# Side-chain changes in a minibinder for 7,8-dihydroneopterin aldolase

Our target is 7,8-dihydroneopterin aldolase from Flavobacteriales: MTGHRIDVLGQRFYSNHGCLPEEAVIGQEYLVNVRIWVDLTPSAESDDLDQTVDYVDVHRICAREMAIRSKLVEHVAGRILKALRAELPLTNAIDRIEVEITKFAPPIGGDCDRIAVTLQG

The minibinder starts as: RVSRRRVRRQVESIARTYRHQRRQGLKHSAEEIFAILVLYFRTVLGPDATDAEVRELARRVMAQ

Every structure here, and every gain, loss or tie, is computed rather than measured.

## Threonine 17 to leucine and tyrosine 40 to lysine

We begin by changing the binder's threonine 17 to leucine and tyrosine 40 to lysine, and the mutant is predicted to bind far worse. In the starting design, our baseline, Thr17 on the first helix rests against the target's Tyr14, Gly27 and Gln28. Tyr40, on the second, covers target Leu20, Glu22, Ile26 and Pro107. The mutant cannot be placed reliably. Leucine may crowd its site, or a charged lysine may suit the largely nonpolar patch poorly, but we cannot separate the two.

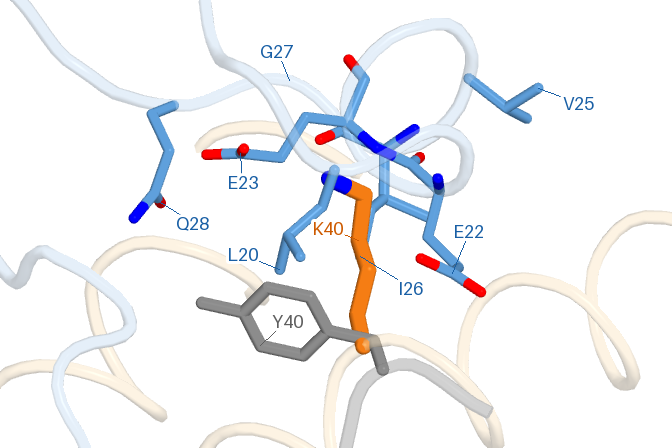
Tyrosine 40 to lysine, overlaid on the baseline pose, with the old side chain gray, the new one orange, and target residues including Leu20, Glu22 and Ile26 blue. In every panel, a dashed line is a polar contact in that particular model; the text counts only contacts that most of the models share.

## Leucine 37 to proline

Changing leucine 37 to proline is computed to be highly unfavorable. Leu37 lies against the target's Ile26, and with proline no dependable binding arrangement emerges. Proline lacks the backbone NH that helical hydrogen bonding needs, so it probably distorts the second helix as well as removing a contact.

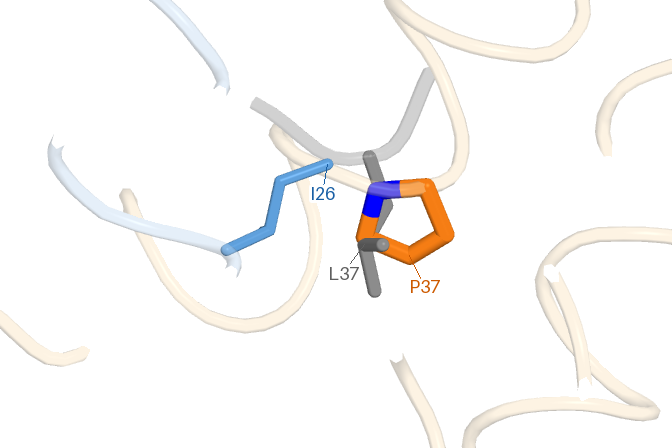
Leucine 37 to proline, overlaid on the baseline pose beside target Ile26.

## Glutamine 10 to histidine

Glutamine 10 to histidine leaves predicted binding about the same. From the first helix, Gln10 only grazes the target's Ala105, Pro106 and Gly110. Histidine settles against Ala105 and hydrogen-bonds to its backbone, yet the added contact brings no evident benefit, and we keep the starting design.

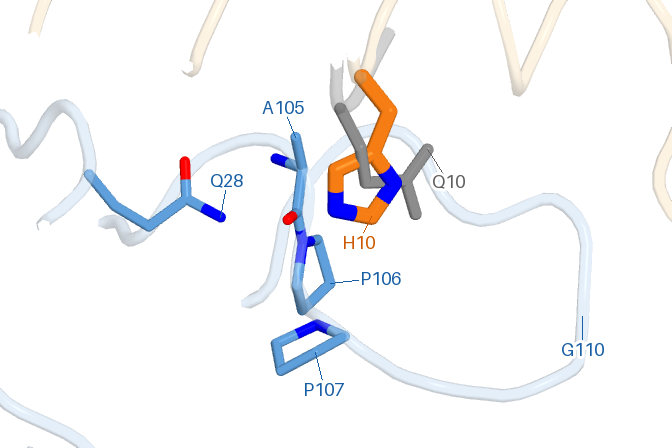
Glutamine 10 to histidine, near target Ala105, Pro106 and Gly110.

## Tyrosine 40 to phenylalanine

Tyrosine 40 to phenylalanine is computed to be neutral. Both rings touch the target's Leu20, Glu22, Ile26 and Pro107, which suggests that the hydroxyl is dispensable in this baseline. Tyrosine stays.

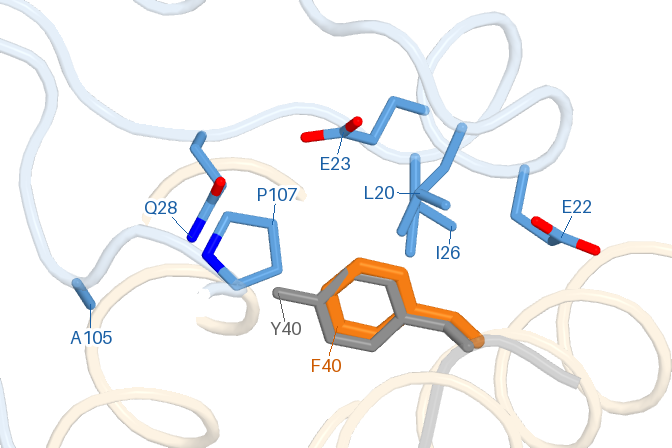
Tyrosine 40 to phenylalanine, among target Leu20, Glu22, Ile26 and Pro107.

## Valine 2 to proline and isoleucine 14 to glutamine

With valine 2 changed to proline and isoleucine 14 to glutamine, the mutant is predicted to bind better and becomes the baseline. Ile14, on the first helix, leans on the target's Ile26, whereas glutamine hydrogen-bonds to the backbone of target Gly27. In the N-terminal loop, Val2 has no lasting contact, while proline brushes target Gly109, Gly110 and Asp111.

Nearby, the binder's Arg1 and Ser3 gain hydrogen bonds to target Gly109 and Asp111 respectively, though its Arg6 and Arg9 lose contacts. Proline's rigidity may help position this end of the chain, but neither change can take the credit alone.

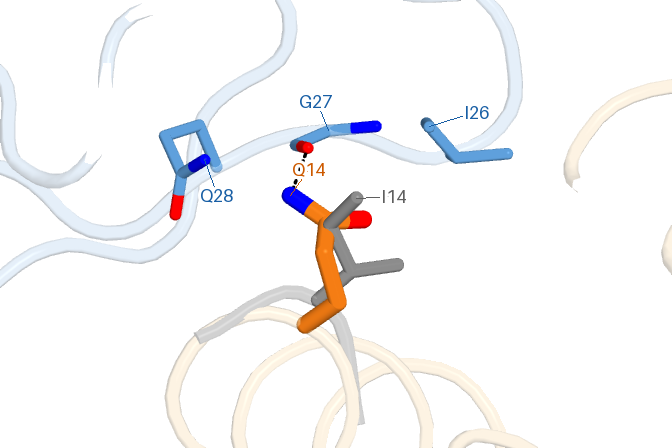
Isoleucine 14 to glutamine, beside target Ile26, Gly27 and Gln28.

## Serine 3 to alanine

Serine 3 to alanine makes little difference to predicted binding, and we retain serine. Alanine gives up both hydrogen bonds to the target's Asp111. Meanwhile, binder Arg9 regains a salt bridge to that aspartate, and binder Gln10 bonds to the backbone of target Pro106, which may compensate.

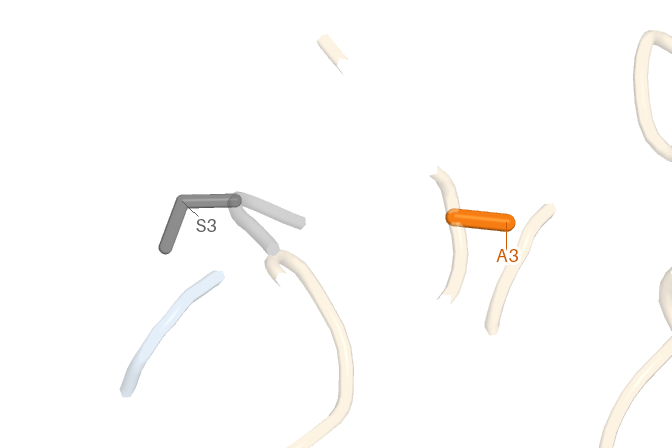
Serine 3 to alanine, with the old binder overlaid on the new pose and no target residue near enough to show.

## Proline 2 to glycine and arginine 16 to lysine

Next we pair proline 2 to glycine with arginine 16 to lysine, for a computed tie. Glycine loses proline's light touch on the target, and the neighboring hydrogen bonds from binder Arg1 and Ser3 disappear, while its Arg9 again pairs with target Asp111. On the first helix, lysine preserves the salt bridge to target Glu29 and reaches target Tyr14, but sits near the like charge of target Arg12. These effects may cancel, and neither change is kept.

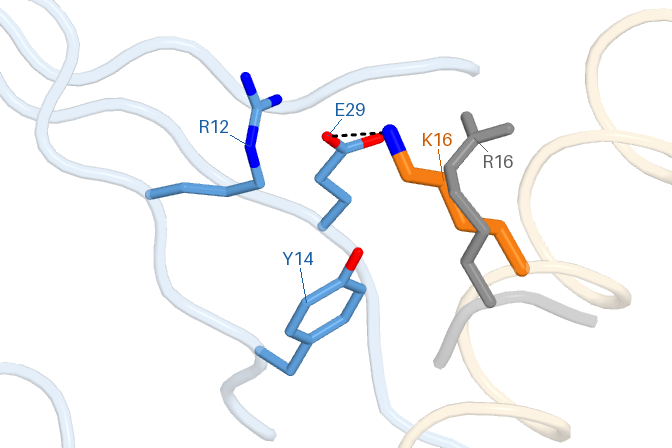
Arginine 16 to lysine, with target Arg12, Tyr14 and Glu29.

## Glutamine 14 to serine and tyrosine 40 to arginine

Together, glutamine 14 to serine and tyrosine 40 to arginine are computed to be strongly unfavorable. The shorter serine loses the bond to the target's Gly27. Arg40 picks up that backbone bond, forms a salt bridge with target Glu22 and leaves target Leu20. New polar contacts, then, are no guarantee. Stripping water from a charge beside target Ile26 and Pro107 may be costly, although serine could share the blame.

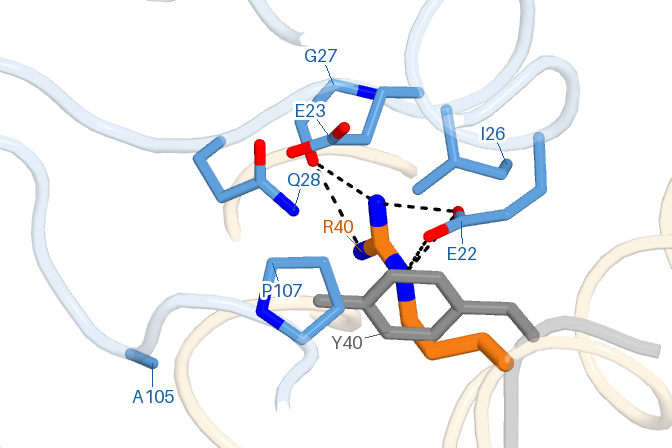
Tyrosine 40 to arginine, among target Glu22, Ile26, Gly27 and Pro107.

## Glutamine 10 to alanine

Glutamine 10 to alanine is computed to be favorable, and we carry it forward. In the outgoing baseline, Gln10 touches the target's Ala105 and hydrogen-bonds to its backbone; alanine hardly reaches it. However, binder Arg6 gains bonds to the backbone of target Ile108 and Gly110, and binder Pro2 settles on that glycine. Perhaps the small side chain lets its neighbors fit this target loop more closely.

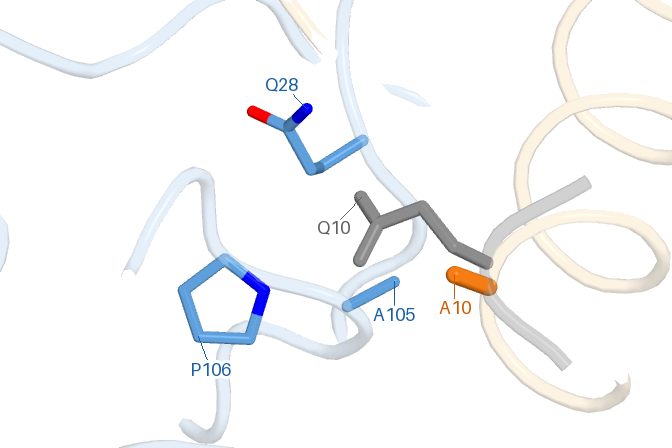
Glutamine 10 to alanine, near target Gln28, Ala105 and Pro106.

## Arginine 22 to lysine

Predicted binding holds steady when we change arginine 22 to lysine. Neither side chain makes a persistent target contact from this spot on the first helix. Binder Gln21 gains a bond to the backbone of target Val25, but the baseline stands.

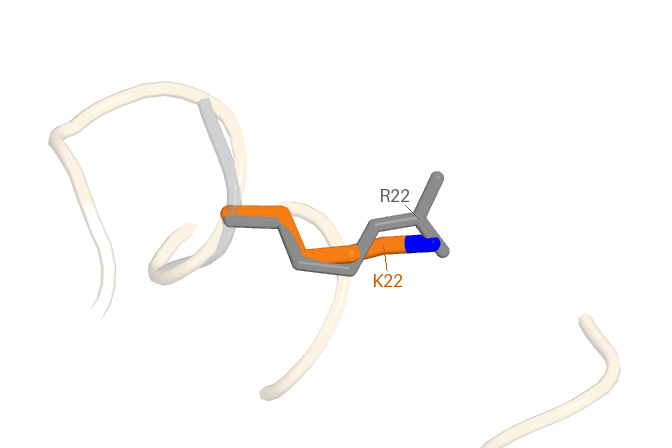
Arginine 22 to lysine, with no target residue close enough to draw.

## Histidine 28 to tyrosine and threonine 43 to arginine

The mutant combining histidine 28 to tyrosine and threonine 43 to arginine is predicted to bind about as well as the baseline. Either ring in the binder's connecting loop rests on target Val25. On the second helix, Thr43 touches target Pro107 and Ile108; arginine keeps the proline, reaches target Leu20, and adds a salt bridge to target Glu22 and a backbone bond to target Gly109. The contacts don't explain the tie, and we adopt neither change.

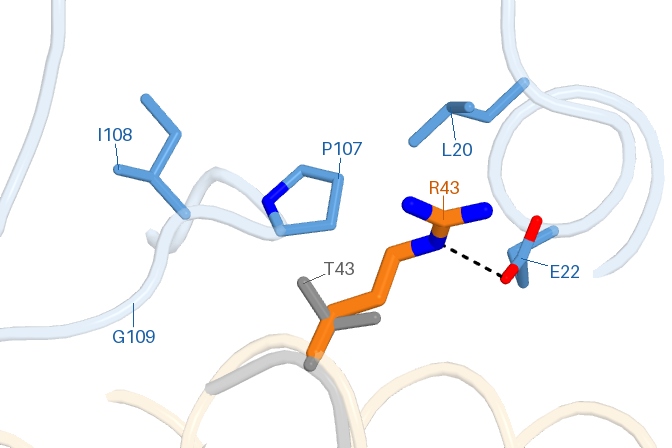
Threonine 43 to arginine, with target Leu20, Glu22, Pro107 and Gly109.

## Isoleucine 36 to alanine

Changing isoleucine 36 to alanine gives a mutant predicted to bind better, and it becomes our baseline. Ile36, on the second helix, contacts the target's Glu22, Val25 and Ile26. Alanine keeps the first two, and binder Gln21 gains a hydrogen bond to the backbone of Val25. That bond also appears in the neutral Lys22 mutant, so relief of crowding against the target helix seems the likelier explanation.

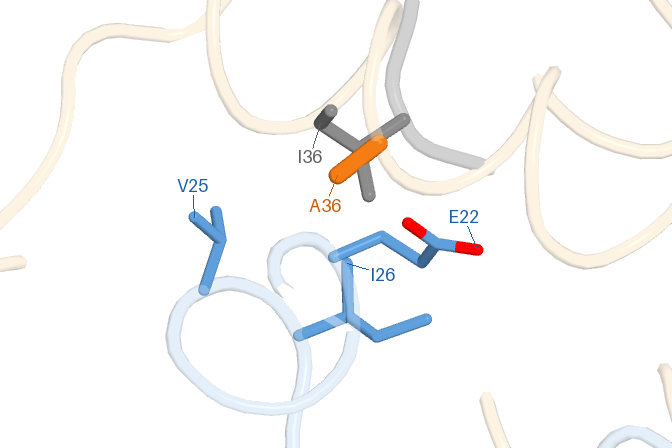
Isoleucine 36 to alanine, facing target Glu22, Val25 and Ile26.

## Glutamine 14 to methionine

Glutamine 14 to methionine is computed to be neutral, so glutamine stays. Methionine holds on to the target's Ile26 and trades the hydrogen bond with target Gly27 for contact with target Gln28. That bond appears not to be essential.

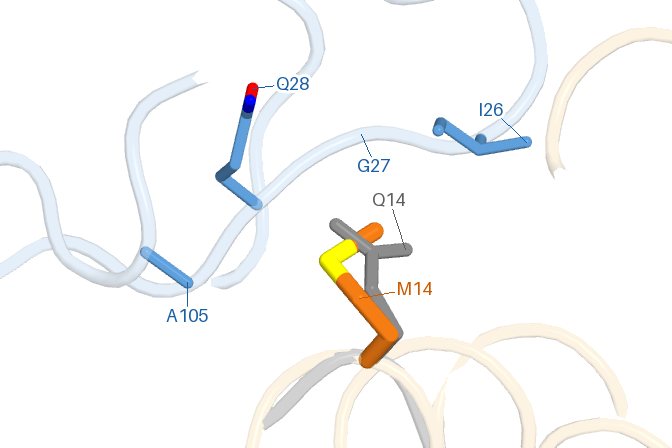
Glutamine 14 to methionine, near target Ile26, Gly27 and Gln28.

## Glutamine 14 to asparagine

With glutamine 14 changed to asparagine, predicted binding is much the same. One methylene shorter, the amide only skims the target's Ile26 and Gly27. No new contact replaces glutamine's, suggesting that this position contributes modestly. The baseline is unchanged.

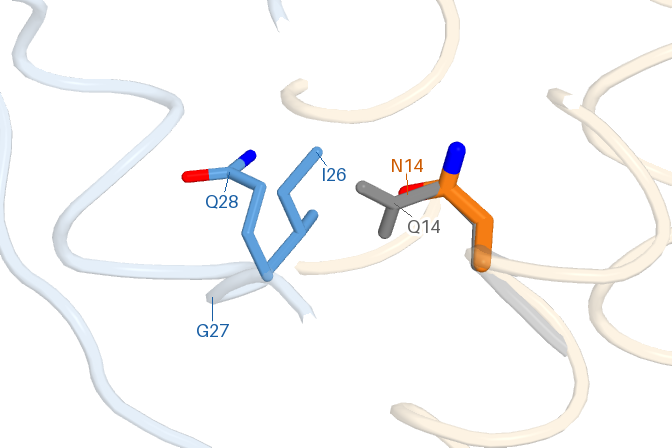
Glutamine 14 to asparagine, beside target Ile26, Gly27 and Gln28.

## Serine 3 to alanine, alongside Ala10 and Ala36

We return to serine 3 to alanine, and on this baseline the mutant is predicted to bind worse. Both hydrogen bonds to the target's Asp111 vanish again, but now binder Arg9 gains no salt bridge in exchange. Binder Pro2 also leaves target Gly110, and binder Arg6 loses its bonds to target Pro106 and Ile108. The cost of a change evidently depends on what its neighbors can make up.

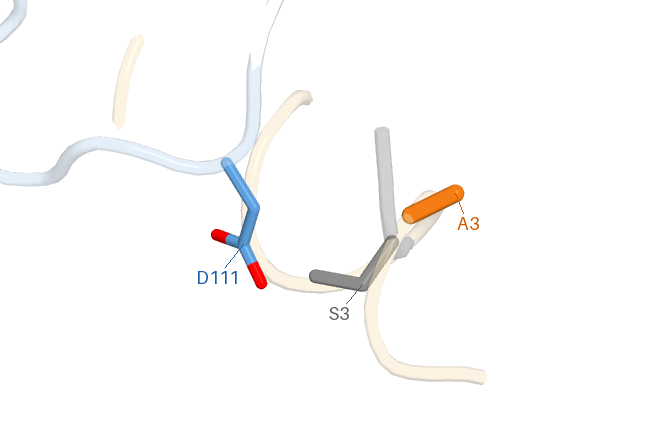
Serine 3 to alanine, next to target Asp111.

## Histidine 20 to glutamine

Histidine 20 to glutamine has no appreciable computed effect and is not kept. Both side chains lie against the target's Tyr14 from the first helix, so this contact doesn't seem to require a ring.

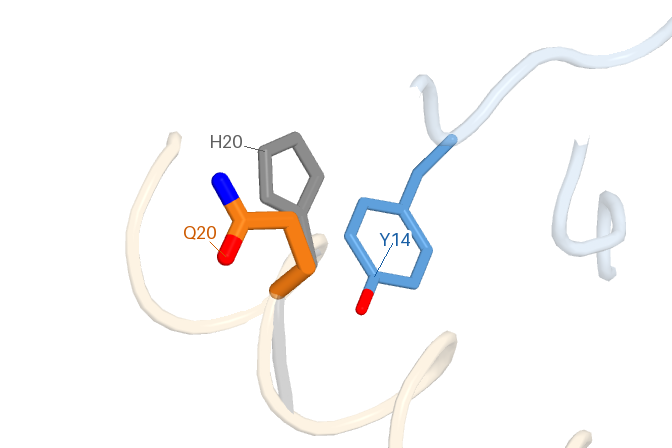
Histidine 20 to glutamine, against target Tyr14.

## Glutamine 14 to threonine

For glutamine 14 to threonine, the prediction is a tie, and we stay with glutamine. Threonine maintains neither the contact with target Ile26 nor the bond to target Gly27, further evidence that this position is tolerant.

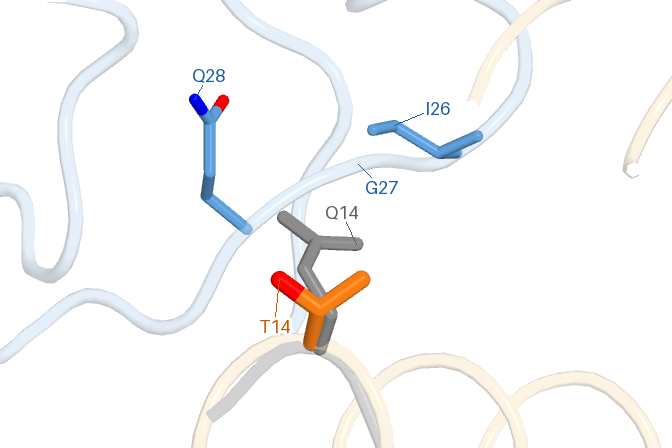
Glutamine 14 to threonine, near target Ile26, Gly27 and Gln28.

## Tyrosine 40 to valine

Tyrosine 40 to valine is computed to be unfavorable. In this baseline, tyrosine spans the target's Ile26 and Pro107 and hydrogen-bonds to the backbone of target Ala105. Valine touches the first two and target Glu22, but loses the bond. The binder's Thr43 and Val44 also let go of target Pro107 and Gly110. Since phenylalanine is tolerated in the starting design, the missing ring probably matters more than the missing hydroxyl.

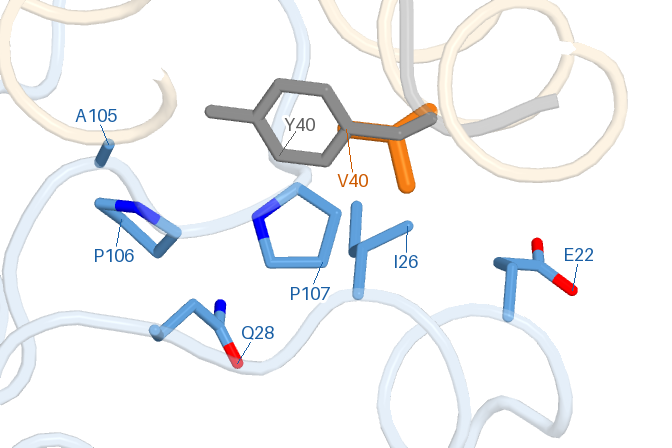
Tyrosine 40 to valine, among target Glu22, Ile26, Ala105 and Pro107.

## Glutamine 14 to glycine and threonine 17 to tyrosine

When we change glutamine 14 to glycine and threonine 17 to tyrosine, the mutant is predicted to bind far worse. In the baseline, these residues together cover the target's Tyr14 and its stretch from Ile26 to Gln28; the mutant has no trustworthy placement. Glycine may loosen the first helix, and tyrosine may be too large for threonine's niche, but neither is tested alone.

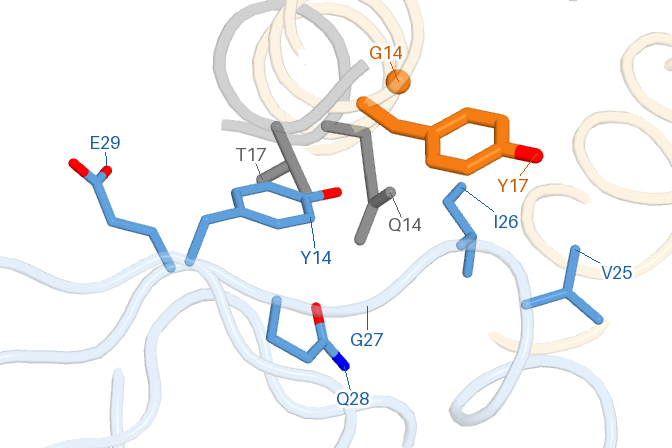
Glutamine 14 to glycine and threonine 17 to tyrosine, with target Tyr14, Ile26, Gly27 and Gln28.

## The design with Pro2, Ala10, Gln14 and Ala36

The best design of the series carries valine 2 to proline, glutamine 10 to alanine, isoleucine 14 to glutamine and isoleucine 36 to alanine. It is predicted to bind far better than the start, with a confidently modelled interface.

Its sequence is: RPSRRRVRRAVESQARTYRHQRRQGLKHSAEEIFAALVLYFRTVLGPDATDAEVRELARRVMAQ

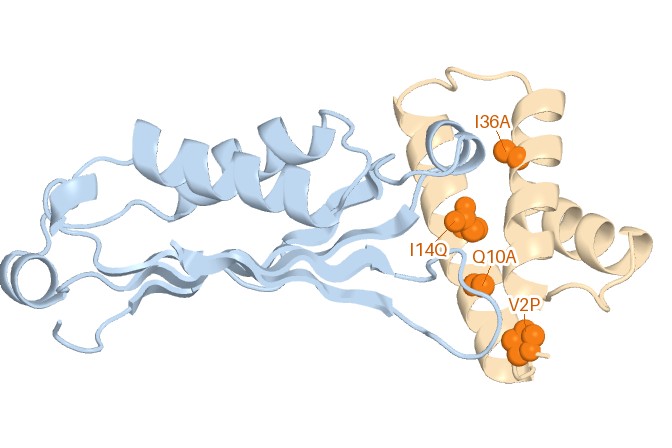
The whole final complex, with the target pale blue, the binder pale orange and side chains that differ from the start as orange spheres.

So what does this target want? The predictions favor a nonpolar center over the target's Ile26 and Pro107, supplied by the binder's Leu37 and an aromatic ring at position 40. They favor alanine at binder positions 10 and 36, where larger residues may get in the way. They also favor polar partners for the target loop from Pro106 to Asp113: binder Ser3 bonds to Asp111, Arg6 to the loop's backbone, and Arg9 pairs with Asp113.

Along the first helix, the favored design keeps a compact Thr17 against target Tyr14 and a positive charge at position 16 opposite target Glu29. Binder positions 14, 20 and 22 allow some latitude.

The predictions argue against proline at binder position 37, valine at 40 and, in this final setting, losing Ser3. More tentatively, because these come only in paired changes, they discourage a positive charge at 40, extra bulk at 17, and glycine or serine at 14.